# Mutations in a minibinder against a bacterial response regulatory domain

The target is a response regulatory domain-containing protein from Betaproteobacteria.

Target sequence: MSISSHLAFITDDNEINLKVAGALLKRLGWSVETFDNARAMLQRLEDVQPASILLDISMPDMGGESACAHIRARSEWNAVRVIAYTAHAMSEDADRFRANGFNAVLIKPITLASLTQAMGRPEQC

Starting binder sequence: SVMDEFRRFMKEVSAKKTRAIAEETSRLRRATLQAFFQIFKDLGDIVEDAKTGQEARDILRAMKATRKQNQ

Predicted starting complex, target first:
């Protein structure tokens, strides 16, 4: 199953964060699917693989680091980029996130500029 | 109209930004404030370019919620 090059997932338990990040990614040309918990996002990955996942770290039940570990345990999902986005990160946190399989880290609040730098623009079909 | 409401909202945000940046002495906290206010500019541009009134209203609602969440 090939990756959908213009599709991004956003996972965050805060509805405001989903709407804001969704609007910004759509402005950049992404098709967006949003999830308010990690398990719903992981279930969707069985059917559709996005080019990138914007993944909140602090979520109830399954946090973003655990969700990333589930993604990286599936070799068929290795090409999916996983971007941590978090309210607070120290420089040591960024190294830990990368070691655990995250491709990039974004610090909230996000902007069009920071999203472009981390996600790029989607490939045109 | 949604655009009148949006313009009033942006005037309020702009006034708060000017005061907050001017009063902040920490370089790190000022950069954080600038990034916070930049999101309102980014979302505001989406409202300005919205093709439907519903699209504009949805984004304006998210902007108001974002401001409230950070008060």

All structures and outcomes here are computed predictions, and none has been tested in an experiment.

## Helix 2 and the target surface around Arg27 and Ile110

Q: The starting binder serves as the first reference for comparison. Its Asp45, on helix 2, only grazes target Arg27. What does D45G do?

A: The predicted effect is strongly negative, and the mutant cannot be placed on the target with confidence. So faint a contact does not explain the loss. Glycine may instead loosen the helix.

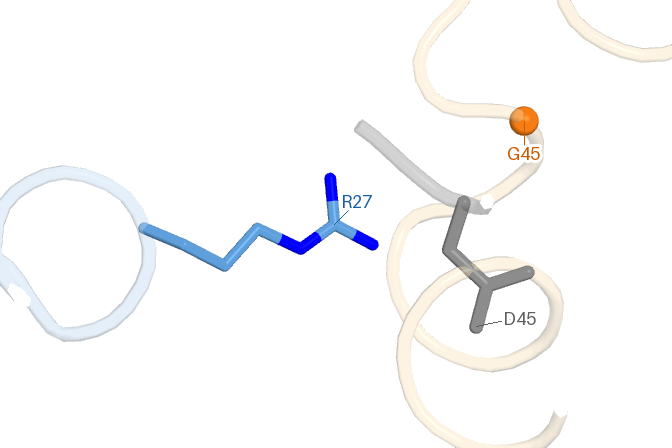
D45G overlaid on the reference pose near target Arg27, with the old side chain in gray, the new residue in orange and the target in blue. These views use one predicted model apiece and draw its polar contacts as dashes; a bond that most other predictions lack is treated as absent in the text.

Q: Binder Ile39, also on helix 2, rests against target Val20. How does I39T fare?

A: This mutant is predicted to bind more tightly and becomes the reference. Thr39 forms a hydrogen bond to the backbone of target Ile110, and binder Ala35 now meets target Pro109. The threonine hydroxyl probably satisfies a polar group in the target loop, which isoleucine cannot do.

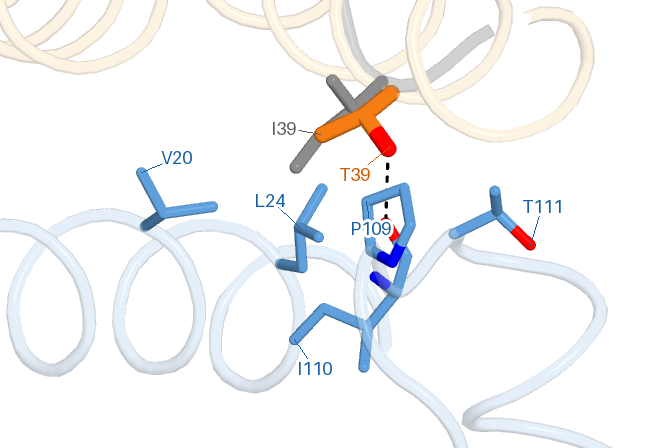
I39T among target Val20, Leu24, Pro109, Ile110 and Thr111.

Q: Further along helix 2, Ile46 lies against target Ala23, Leu24 and Arg27. What happens with I46G?

A: The mutant is expected to be a far weaker binder, and no reliable complex emerges. Glycine likely leaves this largely nonpolar patch uncovered while also making the helix more flexible.

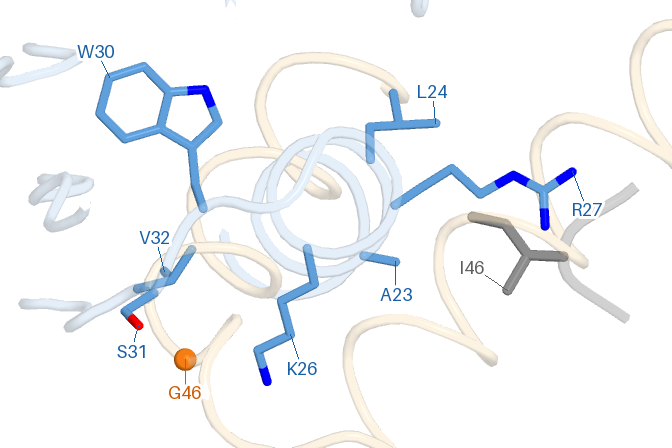
I46G overlaid on the reference pose, with target residues including Ala23, Leu24 and Arg27.

Q: Asp49 on helix 2 forms a salt bridge with target Arg27. What is the effect of D49W?

A: Predicted binding is much weaker, and the binder's placement becomes uncertain. The mutation removes a charge pair and adds a large ring, and either could be responsible.

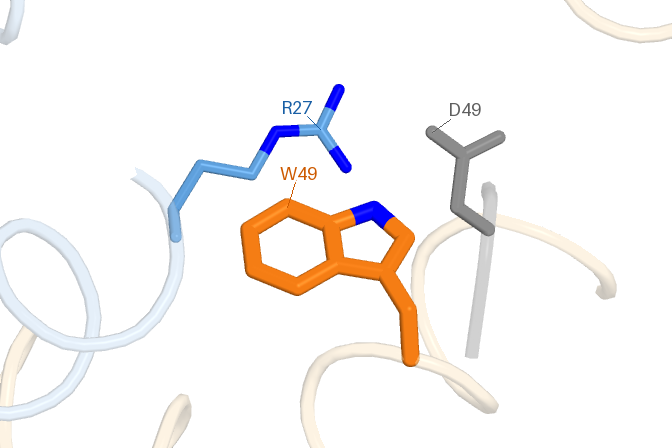
D49W overlaid on the reference pose beside target Arg27.

Q: Binder Thr39 hydrogen-bonds to the backbone of target Ile110. How does T39W compare?

A: It is predicted to bind far more weakly, so Thr39 stays. Tryptophan touches target Val20 and Pro109 but lacks the backbone bond. Binder Ala35 also loses target Pro109, and binder Gln69 loses its hydrogen bond to target Asn14, suggesting that the ring disturbs the fit well beyond its own site.

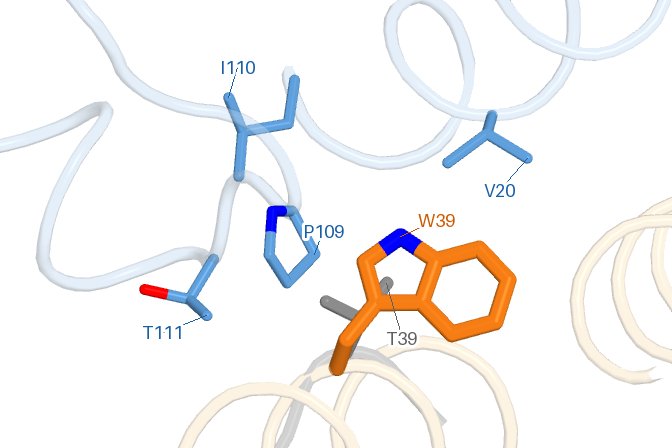
T39W with target Val20, Pro109, Ile110 and Thr111.

## Helix 3 and the margins of the interface

Q: Ala62, on binder helix 3, only just reaches target Ile16, Lys19 and Val20. What does A62L do?

A: The predicted effect is positive, and A62L joins I39T in the reference. Leucine settles against all three residues, probably filling space that alanine leaves open. Even lysine offers a nonpolar surface along its carbon chain. Elsewhere, binder Gln69 gains a hydrogen bond to target Asn17, while binder Ile46 loses contact with target Leu24.

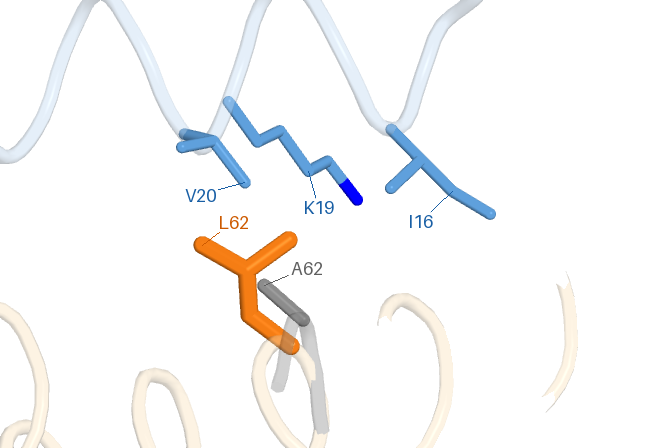
A62L facing target Ile16, Lys19 and Val20.

Q: Binder Asp45 still brushes target Arg27. What does D45G do in this reference?

A: This time predicted binding is about the same, and the mutation is not kept. Gly45 remains at the edge of Arg27, and binder Phe36 comes into fuller contact with target Pro109. Leu62 may steady the complex enough to tolerate glycine, a reminder that a mutation's effect depends on the sequence around it.

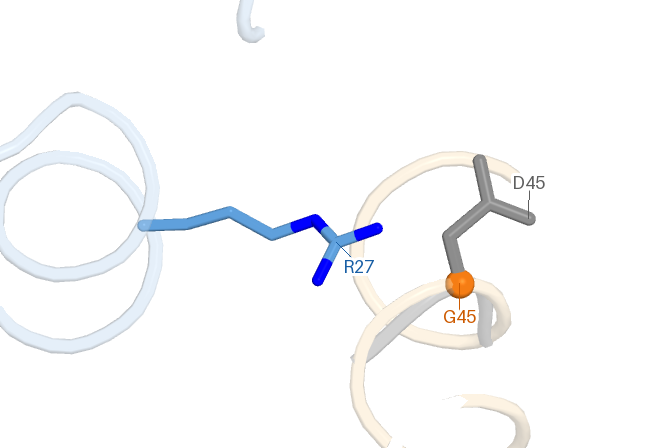
D45G next to target Arg27.

Q: What if D45Y puts a tyrosine at that same marginal contact with target Arg27?

A: A much weaker binder is expected, with no dependable position on the target. The contacts offer no explanation, though a bulky ring may be hard to fit beside the arginine.

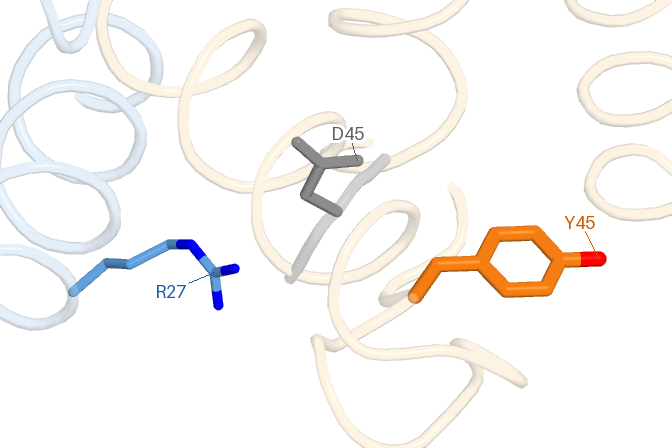
D45Y overlaid on the reference pose near target Arg27.

Q: Lys11, on binder helix 1, has no lasting contact with the target. What comes of K11R?

A: The predicted effect is neutral, and the reference keeps lysine. Arginine makes no lasting contact either, and exchanging one positive residue for another away from the interface presumably changes little.

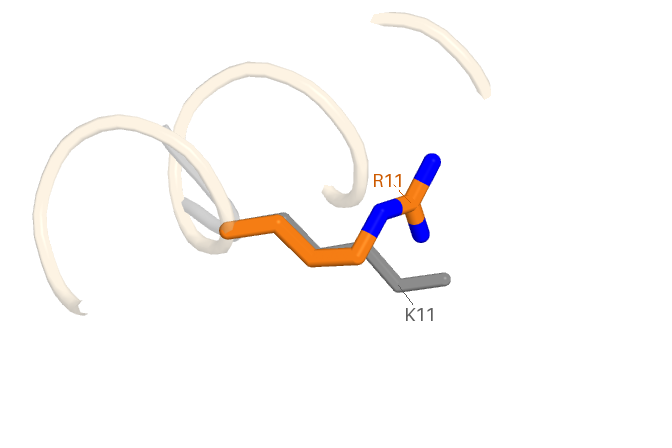
K11R, with no target residue close enough to show.

Q: Binder Lys16 on helix 1 makes no consistent target contact, while Phe36 and Asp45 on helix 2 skim target Pro109 and Arg27, respectively. How do K16Y, F36Q and D45G fare together?

A: The mutant is expected to be a stronger binder, and all three mutations enter the reference. Gln36 now lies against target Pro109, whereas Tyr16 stays off the interface and Gly45 only skims Arg27. The closer fit at Pro109 is a plausible reason, but the gain cannot be assigned to any one mutation.

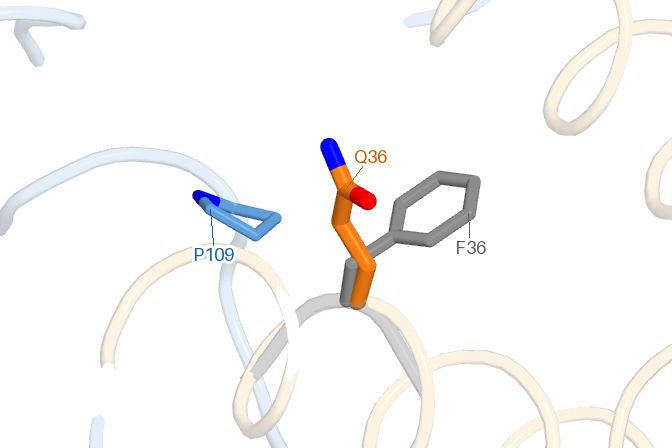
F36Q beside target Pro109.

## The contacts around target Leu112, Arg27 and Val20

Q: Asp42 on helix 2 sits against target Leu112 and hydrogen-bonds to its backbone. What follows from D42I?

A: The predicted effect is strongly negative. The binder adopts a different pose, with Ile42 touching target Ala23, Leu24, Arg27 and Leu112. The lost backbone bond probably helps set the binder's orientation, something less directional nonpolar contacts do not replace.

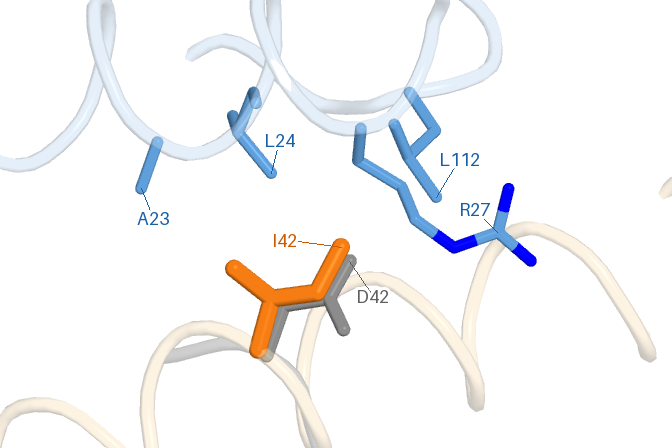
D42I with target Ala23, Leu24, Arg27 and Leu112, the reference binder overlaid on the mutant's pose.

Q: Binder Asp49 still pairs with the positive charge of target Arg27. What happens when D49R reverses its charge?

A: Predicted binding hardly changes, and Asp49 is retained. Arg49 lies against target Arg27 despite their like charges. Contact between the long side chains may offset the repulsion, so the salt bridge appears dispensable in this reference.

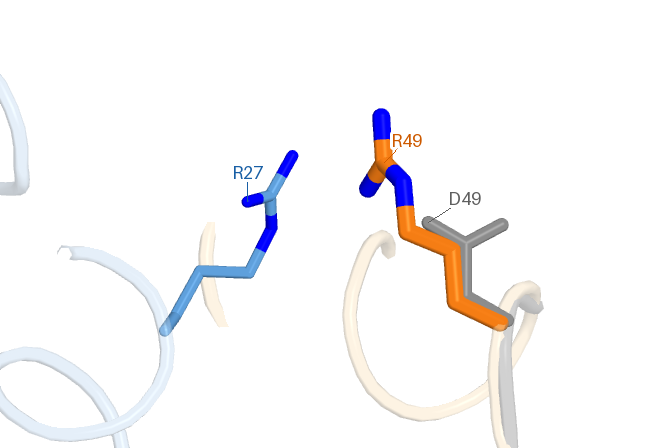
D49R alongside target Arg27.

Q: On helix 2, Ala35 touches target Pro109, and Leu43 touches target Val20 and Leu24. On helix 3, Gln69 hydrogen-bonds to target Asn14 and Asn17 and rests on Ile16. What do A35V, L43W and Q69T do together?

A: The mutant is predicted to bind far more weakly. The pose shifts, and neither Val35 nor Thr69 holds a target contact. Trp43 meets target Val20 and Pro109 and takes over the Ile110 backbone bond from binder Thr39. Binder Gln36 and Gln38 lose their contacts, while Thr39, Gly45 and Ile46 find new ones. Tryptophan may push the helix out of place, but the three effects cannot be separated.

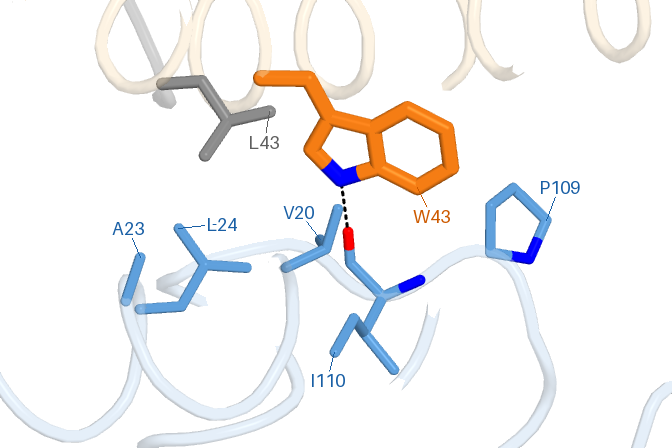
L43W among target Val20, Ala23, Leu24, Pro109 and Ile110.

Q: In the reference, Thr39 keeps its bond to the backbone of target Ile110. What about T39F?

A: A weaker binder is expected. Phe39 contacts target Val20 and Pro109 without the hydrogen bond, and binder Leu62 loses target Val20. With isoleucine, tryptophan and phenylalanine all ranking below threonine, this site seems to suit a small polar side chain.

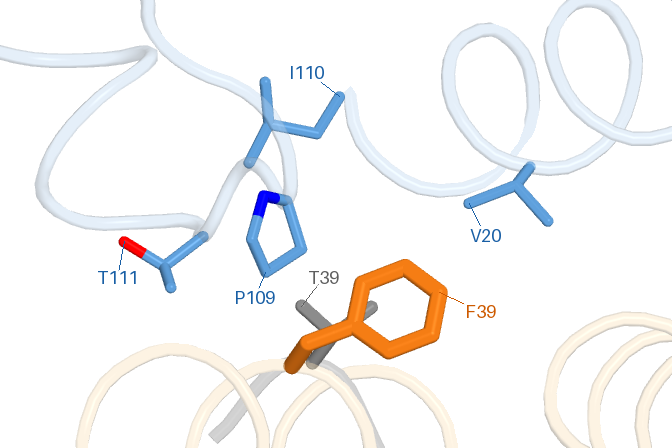
T39F with target Val20, Pro109, Ile110 and Thr111.

## The rim of the interface and the face of helix 3

Q: Binder Asp49 forms its salt bridge with target Arg27. On helix 3, Glu55 has no persistent target contact and Ile59 lightly touches target Ala23. How does a mutant with D49G, E55L and I59T fare?

A: The predicted effect is large and negative, leaving no trustworthy bound structure. Given the result for D49R, losing the salt bridge is unlikely to be the whole cause. Glycine and threonine might destabilize the helices, but no mutation is isolated here.

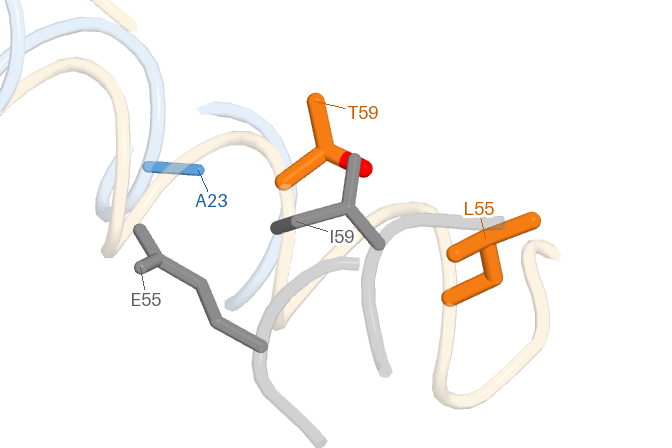
E55L and I59T overlaid on the reference pose, with target Ala23.

Q: Thr32 on helix 2 makes glancing contact with target Pro109. What does T32W do?

A: The mutant is predicted to bind about as tightly as the reference, which stays unchanged. Trp32 does lie against Pro109, so there seems to be room for a ring at this edge but little to gain from it.

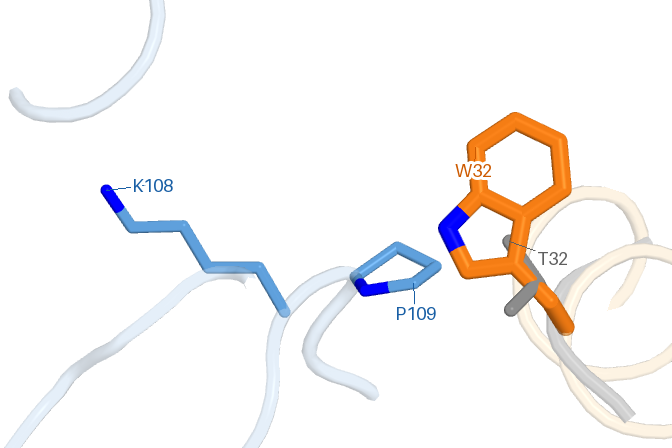
T32W near target Lys108 and Pro109.

Q: Binder Gln38 touches target Thr111, and binder Leu62 covers target Ile16, Lys19 and Val20. Binder Gln69 bonds to target Asn14 and Asn17 and touches Ile16. What results from Q38R, L62F and Q69R?

A: This is expected to be a far weaker binder. Arg38 keeps the Thr111 contact, but Phe62 loses Lys19 and Arg69 holds no target contact. Binder Gln36 and Ala65 also lose target Pro109 and Ile16. A new salt bridge from binder Asp58 to target Lys19 does not compensate, nor does renewed contact between binder Ile46 and target Leu24. The missing Gln69 bonds may matter, though any of the mutations could contribute.

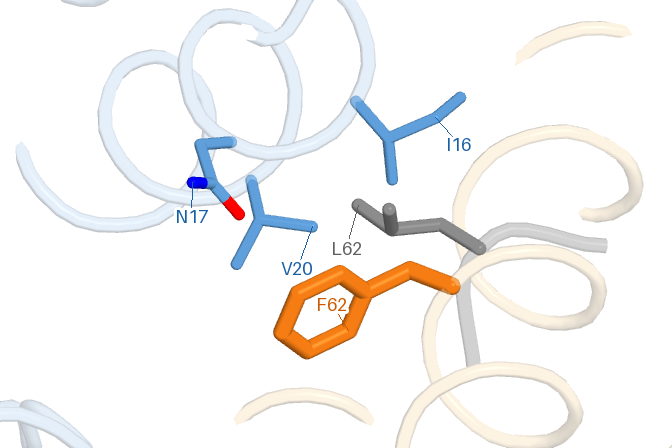
L62F with target Ile16, Asn17 and Val20, the reference binder overlaid on the mutant's pose.

## The interface as a whole

The best design carries K16Y, F36Q, I39T, D45G and A62L. It is predicted to bind far more tightly than the starting binder, with a confidently modelled interface.

Final binder sequence: SVMDEFRRFMKEVSAYKTRAIAEETSRLRRATLQAQFQTFKDLGGIVEDAKTGQEARDILRLMKATRKQNQ

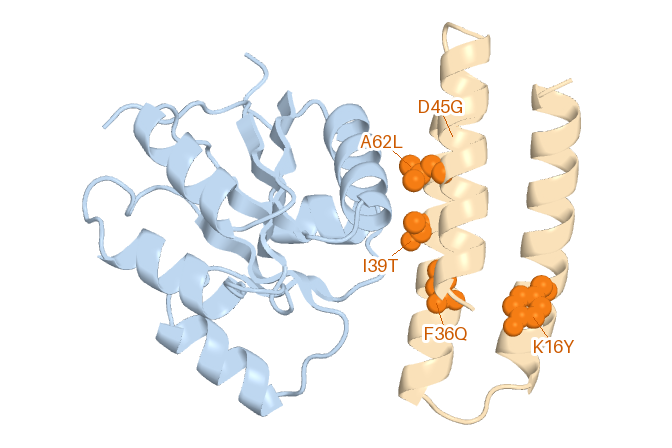
The final complex, with the target in pale blue, the binder in pale orange and side chains that differ from the start as orange spheres.

The predictions favor polar side chains facing the backbone of the target's loop: a small Thr39 bonding to Ile110, and Asp42 bonding to Leu112. Beside them, binder Ala35 and Gln36 meet target Pro109, and binder Gln38 meets target Thr111.

Against the target helix running through Ile16 to Arg27, they favor aliphatic side chains. Single mutations support binder Ile46 and Leu62, while Leu43 and Ala65 complete that surface in the model. Binder Gln69 adds hydrogen bonds to target Asn14 and Asn17, although it is never tested alone. Binder position 49 accepts either aspartate or arginine.

The predictions argue against nonpolar replacements at binder positions 39 and 42, glycine at 46, and bulky aromatic rings at 39, 45 and 49. They also give little reason to add contact for its own sake, especially at the cost of a hydrogen bond to the target's backbone.